Mutations in a minibinder against a Rhodobacterales DUF6314 protein

The target was a DUF6314 domain-containing protein from Rhodobacterales, and the sequence used may represent just one domain. Its binding site lay across several beta strands and neighboring loops, mixing hydrophobic side chains with basic ones. The binder was a 77-residue minibinder. Nothing here was measured: all structures and effects are computational predictions.

Target sequence: MTMPPSAAACLAALRGEWRLVRVIRHVGGPTARFRGHATWGDGDGGLTCHEEGTLVIDGAAPVTATRMTLWRAEGEGIAVAFGDGRPFHVIDWTEGHRIQAAHDCPPDDYRLTYDFGVWPNWSVRWRVRGPRKDYRALSRYSRLSC

Starting binder sequence: MGKVELEGYDESDYSDETLAELDELFELVRKSGDDEAAAEEFKKRHPDSPLAKSENPAAIAVVFFALRLGYFARIFL

The binder met the target through its first and third helices, a loop at 70–71 and a strand running beside target residues 63–66. Each mutant was compared with the parent sequence, the best design up to that point, and its mutations were carried forward only where stated.

The first mutant was Asp16Glu, in the binder's first helix, where the aspartate only grazed target Arg132. Predicted binding was essentially unchanged. The longer glutamate formed a salt bridge with Arg132, but binder Arg68 lost contact with target Lys133, which may have offset the gain.

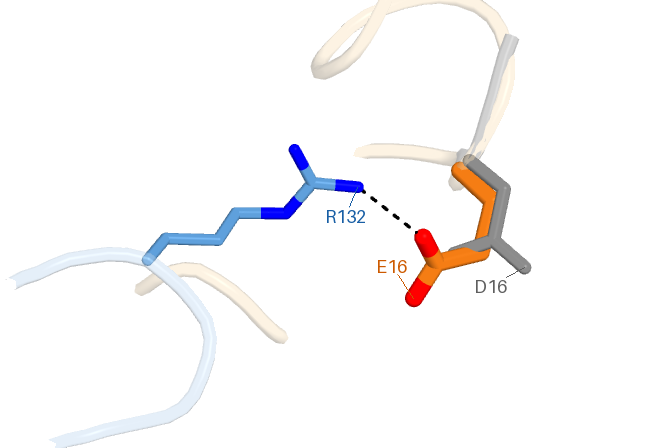
Asp16Glu beside target Arg132, with the old side chain gray, the new one orange and target residues blue, as in all close-ups. Only one of the repeated predictions is pictured each time, with dashes for its possible hydrogen bonds; the text follows the consensus of the predictions, so the two can differ.

Arg30Tyr, Ala66Gly and Leu69Ile were made together. Arg30 had rested on target Pro30, Ala66 had brushed Leu55 and Ile57, and Leu69 had lain against Ile24, His26 and Tyr135. This mutant was far less likely to bind, by the model, and could not be placed reliably. Glycine and beta-branched isoleucine may have weakened the third helix, though no single mutation could be blamed.

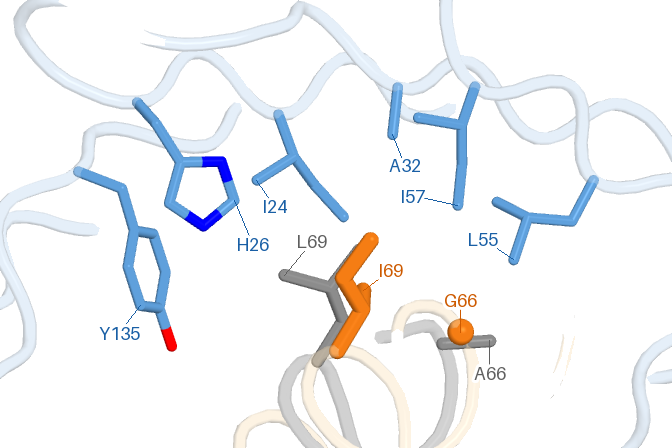
Leu69Ile and Ala66Gly among target Ile24, His26, Leu55, Ile57 and Tyr135.

Arg68Glu reversed a charge in the third helix, where the arginine lay against the similarly positive target Arg132 and Lys133. The mutation was computed to be about neutral. Glutamate made a salt bridge with Arg132 but gave up the arginine's packing, so the two effects perhaps cancelled.

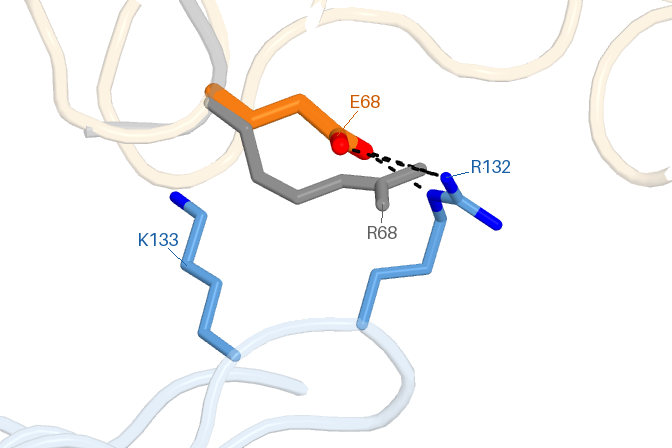
Arg68Glu near target Arg132 and Lys133.

The next mutant combined Val62Ile, Arg68His and Tyr71Val. Val62 had touched target Ala60, and Arg68 had touched Arg132 and Lys133. Tyr71 had hydrogen-bonded to Arg22 while nestling against Phe34, Leu55, Ala65 and Arg67. Binding was predicted to stay about the same. Ile62 kept its contact, but the pose shifted: His68 hydrogen-bonded to the Arg132 backbone, Val71 moved to Arg22, Trp126 and Tyr135, and binder Phe72 took over Phe34 and Leu55. That replacement packing may have compensated for lost backbone hydrogen bonds to target Thr66 and Arg67.

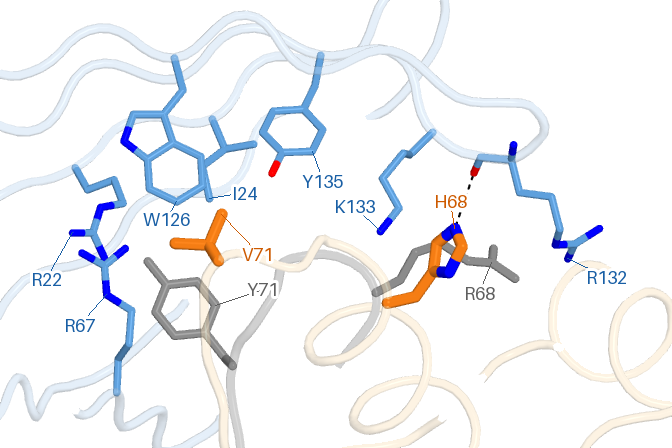
Tyr71Val and Arg68His near target Arg22, Trp126, Arg132 and Tyr135, with the old binder superposed on the new pose.

Tyr9Glu, Arg30Ile and Tyr71Phe changed a loop residue with no lasting target contact, the partner of target Pro30, and the tyrosine bonded to Arg22. The model found this mutant about as likely to bind as the parent sequence. Glu9 stayed clear of the target, Ile30 touched Pro30 and Gly59, and Phe71 settled against Arg22, Ile24, Trp126, Tyr135 and Ala137. An aromatic ring without the hydroxyl apparently found adequate alternative packing, at least in this combination.

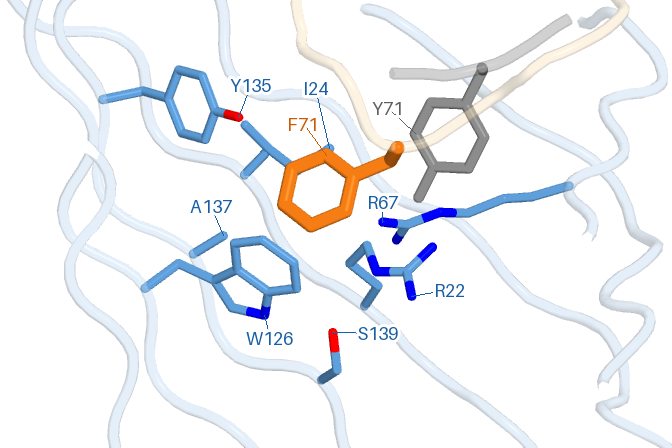
Tyr71Phe among target Arg22, Ile24, Trp126 and Tyr135, with the old binder superposed on the new pose.

Leu69Asn put a polar amide at the end of the third helix, where leucine had contacted target Ile24, His26 and Tyr135. The mutant was predicted to bind more weakly. Asparagine hydrogen-bonded to His26 but no longer reached Ile24 or Tyr135, and the backbone bond to Arg67 disappeared. The new bond probably could not repay the lost hydrophobic burial.

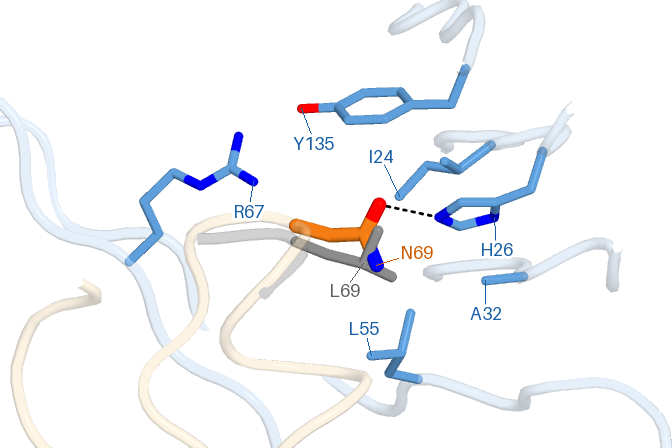
Leu69Asn beside target Ile24, His26 and Tyr135.

Ala73Val enlarged a residue of the binder's strand that sat on target Val63. It was computed to be unfavorable. Valine touched both Val63 and Ala65, while binder Val62 lost target Ala60. The extra bulk may have nudged the surfaces apart.

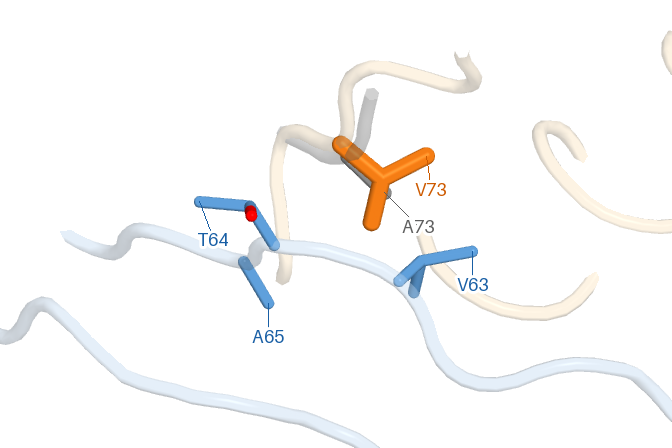
Ala73Val against target Val63, Thr64 and Ala65.

Ala66Ile, Gly70Tyr and Phe72Thr came as a set. Ala66 had lightly touched target Leu55 and Ile57, while Gly70 and Phe72 had made backbone hydrogen bonds to Arg67 and Thr66, respectively. Much weaker binding was predicted, and no dependable complex emerged. Crowding at 66 or loss of a turn conformation suited to glycine were plausible causes, but the mutations were not separated.

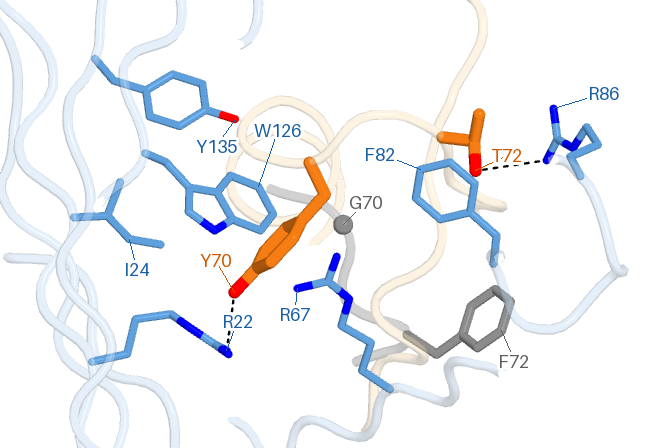
Gly70Tyr and Phe72Thr with target Arg22, Ile24, Arg67, Trp126 and Tyr135.

Tyr71Glu placed an acid where the ring had lain against target Phe34, Leu55, Ala65 and Arg67 and bonded to Arg22. By the model, the mutant was far less likely to bind. Its position on the target was uncertain. Despite the nearby arginines, a carboxylate was probably a poor substitute in this partly hydrophobic hollow, which also had target Glu51 close by.

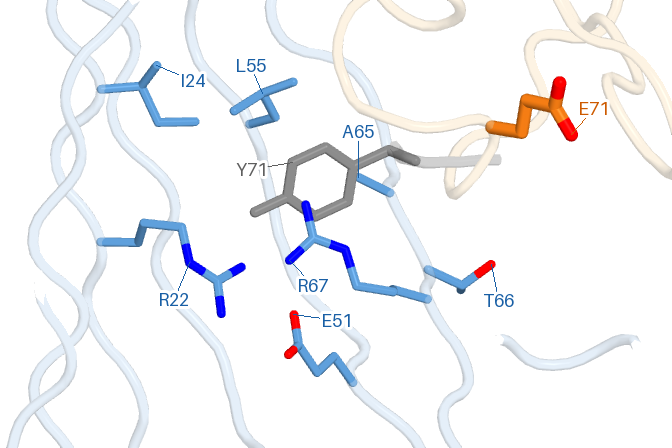
Tyr71Glu near target Arg22, Glu51, Leu55 and Arg67, with the mutant superposed on the earlier pose.

Arg74Tyr altered a strand residue that touched target Thr64 and paired with its backbone. There was no appreciable change in predicted binding. Tyrosine kept both interactions, suggesting that the main chain mattered more here than the side chain.

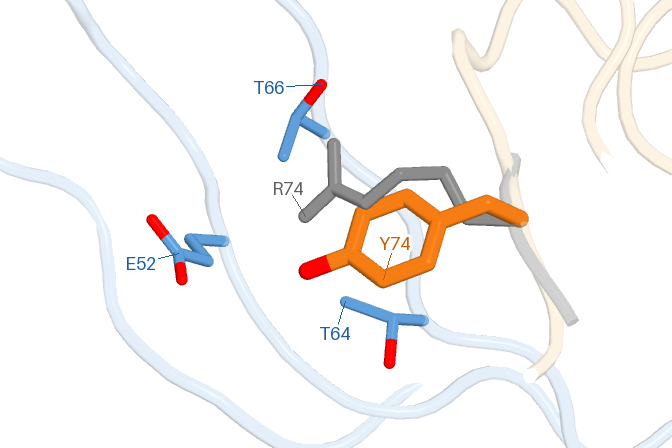
Arg74Tyr near target Glu52, Thr64 and Thr66.

Tyr71Val was then made alone, removing the ring that had contacted target Arg22, Phe34, Leu55, Ala65 and Arg67. Weaker binding was predicted. Valine reached only Ala65, Thr66 and Arg67, and was probably too short to fill the hollow. Its earlier tolerance may have depended on the accompanying mutations and shifted pose.

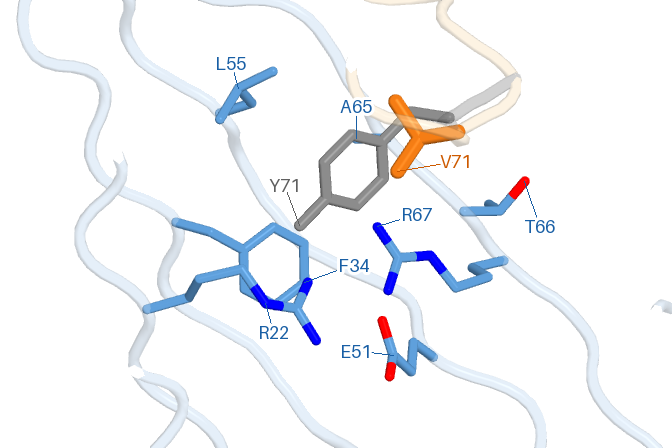
Tyr71Val among target Arg22, Phe34, Leu55, Ala65 and Arg67.

Phe65Tyr added a hydroxyl to a ring in the third helix that lay on target His26, Pro30 and Ile57. The mutant was predicted to bind more tightly and became the parent sequence. Tyrosine retained Pro30 and Ile57, but neither it nor binder Leu69 now touched His26. These contacts did not explain the improvement.

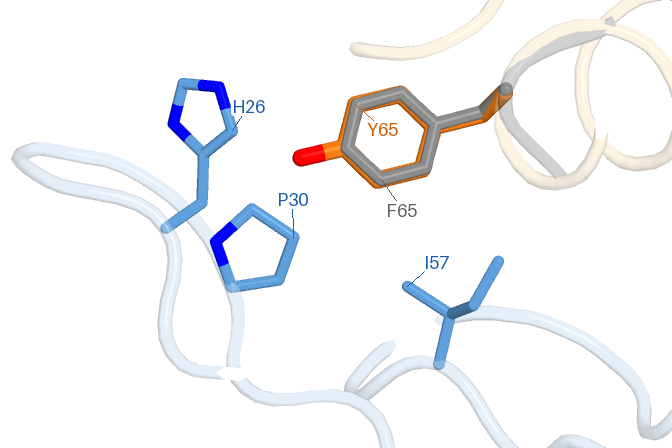
Phe65Tyr beside target His26, Pro30 and Ile57.

Ala20Asp introduced an acid into the first helix at a position with no persistent target contact. It was computed to be favorable and was carried forward. Asp20 formed a salt bridge with target Arg132, as binder Asp23 already did, and probably helped by complementing that charge without sacrificing packing. Salt bridges also appeared from binder Asp10 to target Arg86 and from binder Arg74 to target Glu52.

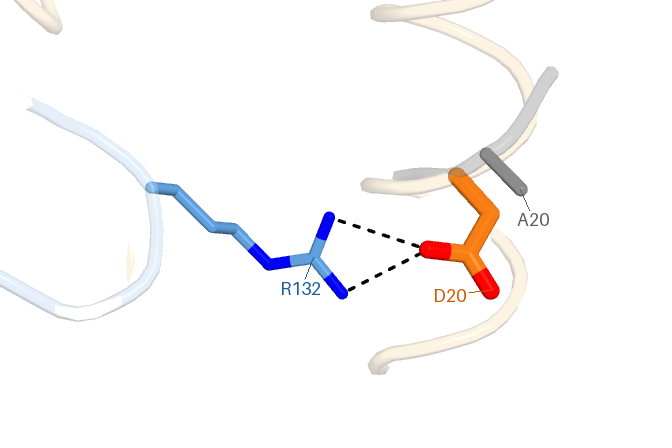
Ala20Asp next to target Arg132.

Ser32Thr, Phe72Asn and Arg74Thr followed together. Ser32 had no regular target partner, Phe72 paired with the backbone of target Thr66, and Arg74 paired with Thr64 and bridged to Glu52. The model rated this mutant more likely to bind, and it became the parent sequence. Thr32 stayed off the interface, and Asn72 and Thr74 preserved the strand pairing, although the Glu52 and Arg86 salt bridges were lost. Binder Phe26, Val29 and Tyr71 picked up contacts with target Ile57, Ala60 and Ile24, respectively. Threonine's preference for strands may have helped, but the credit belonged to the set.

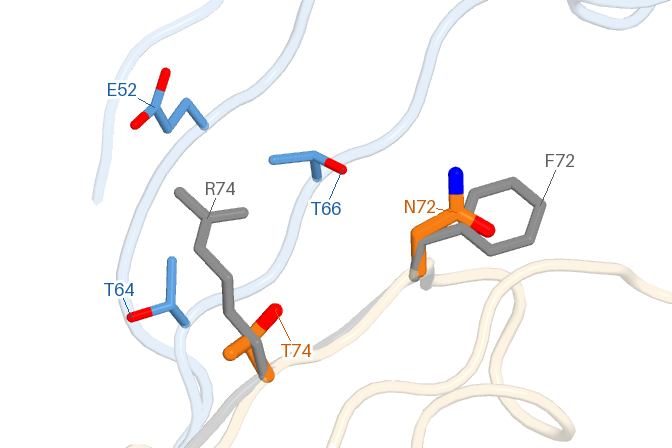
Arg74Thr and Phe72Asn near target Glu52, Thr64 and Thr66.

Lys31Glu reversed a charge in the first helix, at a residue without a stable target contact. Predicted binding hardly moved. Glutamate found no partner either, which likely explained the indifference.

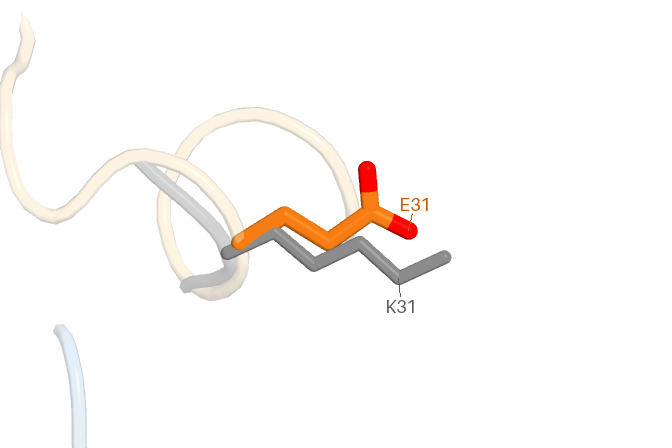
Lys31Glu, with no target residue near enough to show.

Another mutant joined Asp16Glu, Arg30Leu and Lys31Glu. Asp16 by now bridged to target Arg132, Arg30 rested on Pro30, and Lys31 was free. The combination was computed to be unfavorable. Glu16 kept the bridge, Glu31 remained free and Leu30 touched Pro30 and Gly59. Binder Phe26 traded target Ile57 for Pro30, and Val29 lost Ala60, suggesting a poorer seat for the helix. Leu30 was a suspect, but it was not tested alone, and isoleucine had been tolerated there in another combination.

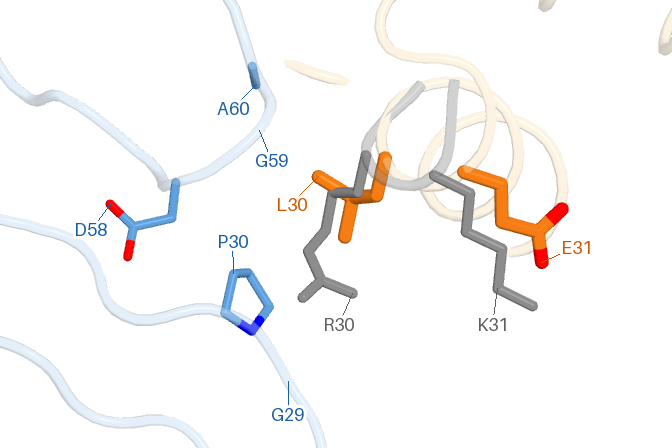
Arg30Leu and Lys31Glu near target Pro30, Gly59 and Ala60.

Gly33Asn, Tyr71Arg and Asn72Ala were combined next. Gly33 had skimmed target Gly59, Tyr71 had filled the hollow by Arg22, Ile24, Phe34 and Leu55, and Asn72 had paired with Thr66. The mutant was predicted to bind far more weakly. Asn33 still skimmed Gly59, but the binder shifted, taking Arg71 to Phe82, Cys105 and Tyr110, close to the like charge of Arg86. Backbone bonds to target Thr64, Thr66 and Arg67 were lost. A positive side chain probably suited the arginine-flanked hollow badly, though the other mutations may have contributed.

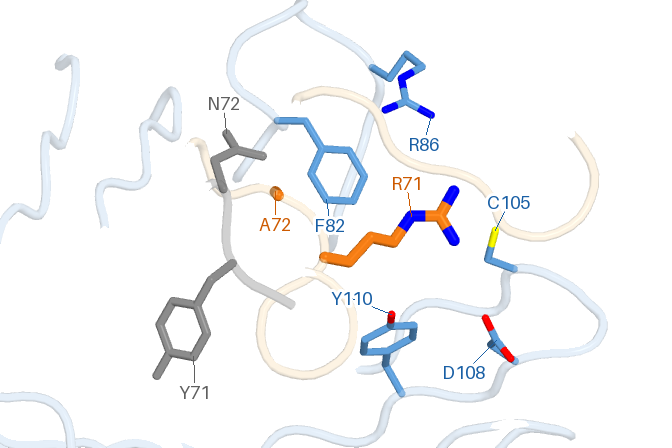
Tyr71Arg and Asn72Ala with target Phe82, Arg86, Cys105 and Tyr110, the old binder superposed on the new pose.

Ser54Glu changed a binder loop residue that did not consistently touch the target. It was computed to be roughly neutral. The glutamate also stayed away from the interface, presumably leaving its charge with little to act on.

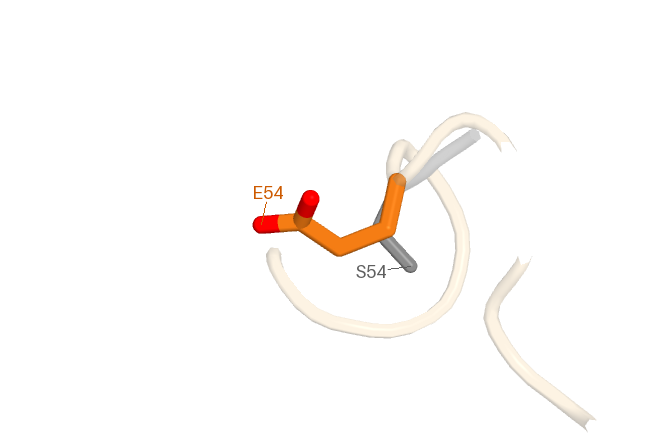
Ser54Glu, with no target residue within drawing range.

Asp16Glu was made alone on the current parent sequence, whose aspartate bridged to target Arg132. The mutant was about equally likely to bind, by the model. Glutamate kept the bridge and binder Phe26 added a contact with target Pro30. Either acid seemed to serve.

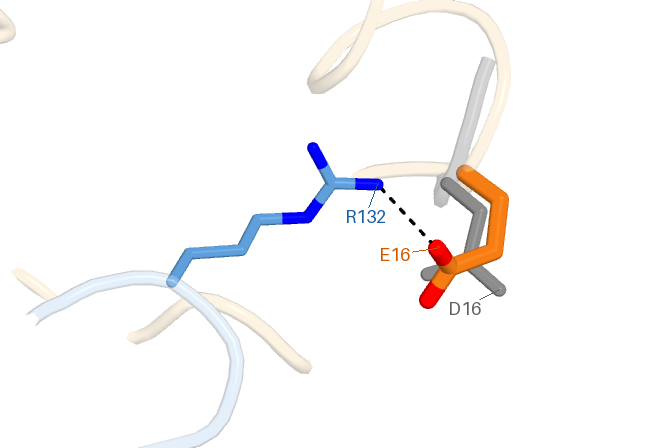
Asp16Glu with target Arg132.

The best design overall carried Ala20Asp, Ser32Thr, Phe65Tyr, Phe72Asn and Arg74Thr. It was predicted to bind far more tightly than the starting binder, with a confidently modelled interface.

Final binder sequence: MGKVELEGYDESDYSDETLDELDELFELVRKTGDDEAAAEEFKKRHPDSPLAKSENPAAIAVVFYALRLGYNATIFL

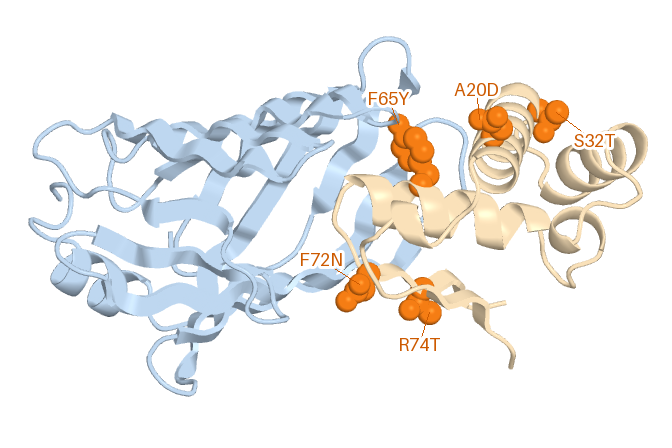
The whole final complex, with the target pale blue, the binder pale orange and side chains that differ from the start as orange spheres.

For this target, the predictions favored an aromatic residue at binder position 71, with tyrosine filling the hollow of target Ile24, Phe34 and Leu55 and bonding to Arg22. They favored leucine at 69 against target Ile24 and Tyr135, and tyrosine at 65 on Pro30 and Ile57. Binder Phe26, Val29 and Val62 supplied further hydrophobic contacts around target Ile57 and Ala60. Acids at binder 16, 20 and 23 surrounded target Arg132, although only the addition at 20 was shown to help, and an acid at 68 brought no predicted gain.

The favored designs also kept binder Gly70 bonded to target Arg67 and the binder's strand paired with Thr64 and Thr66. Small polar side chains suited binder 72 and 74, while Ala73 and Ile75 lay on target Val63. The predictions argued against a charge or an uncompensated small residue at 71, asparagine at 69 and extra bulk at 73. Changes at 66 and 70 also called for caution, though these were only seen in combinations.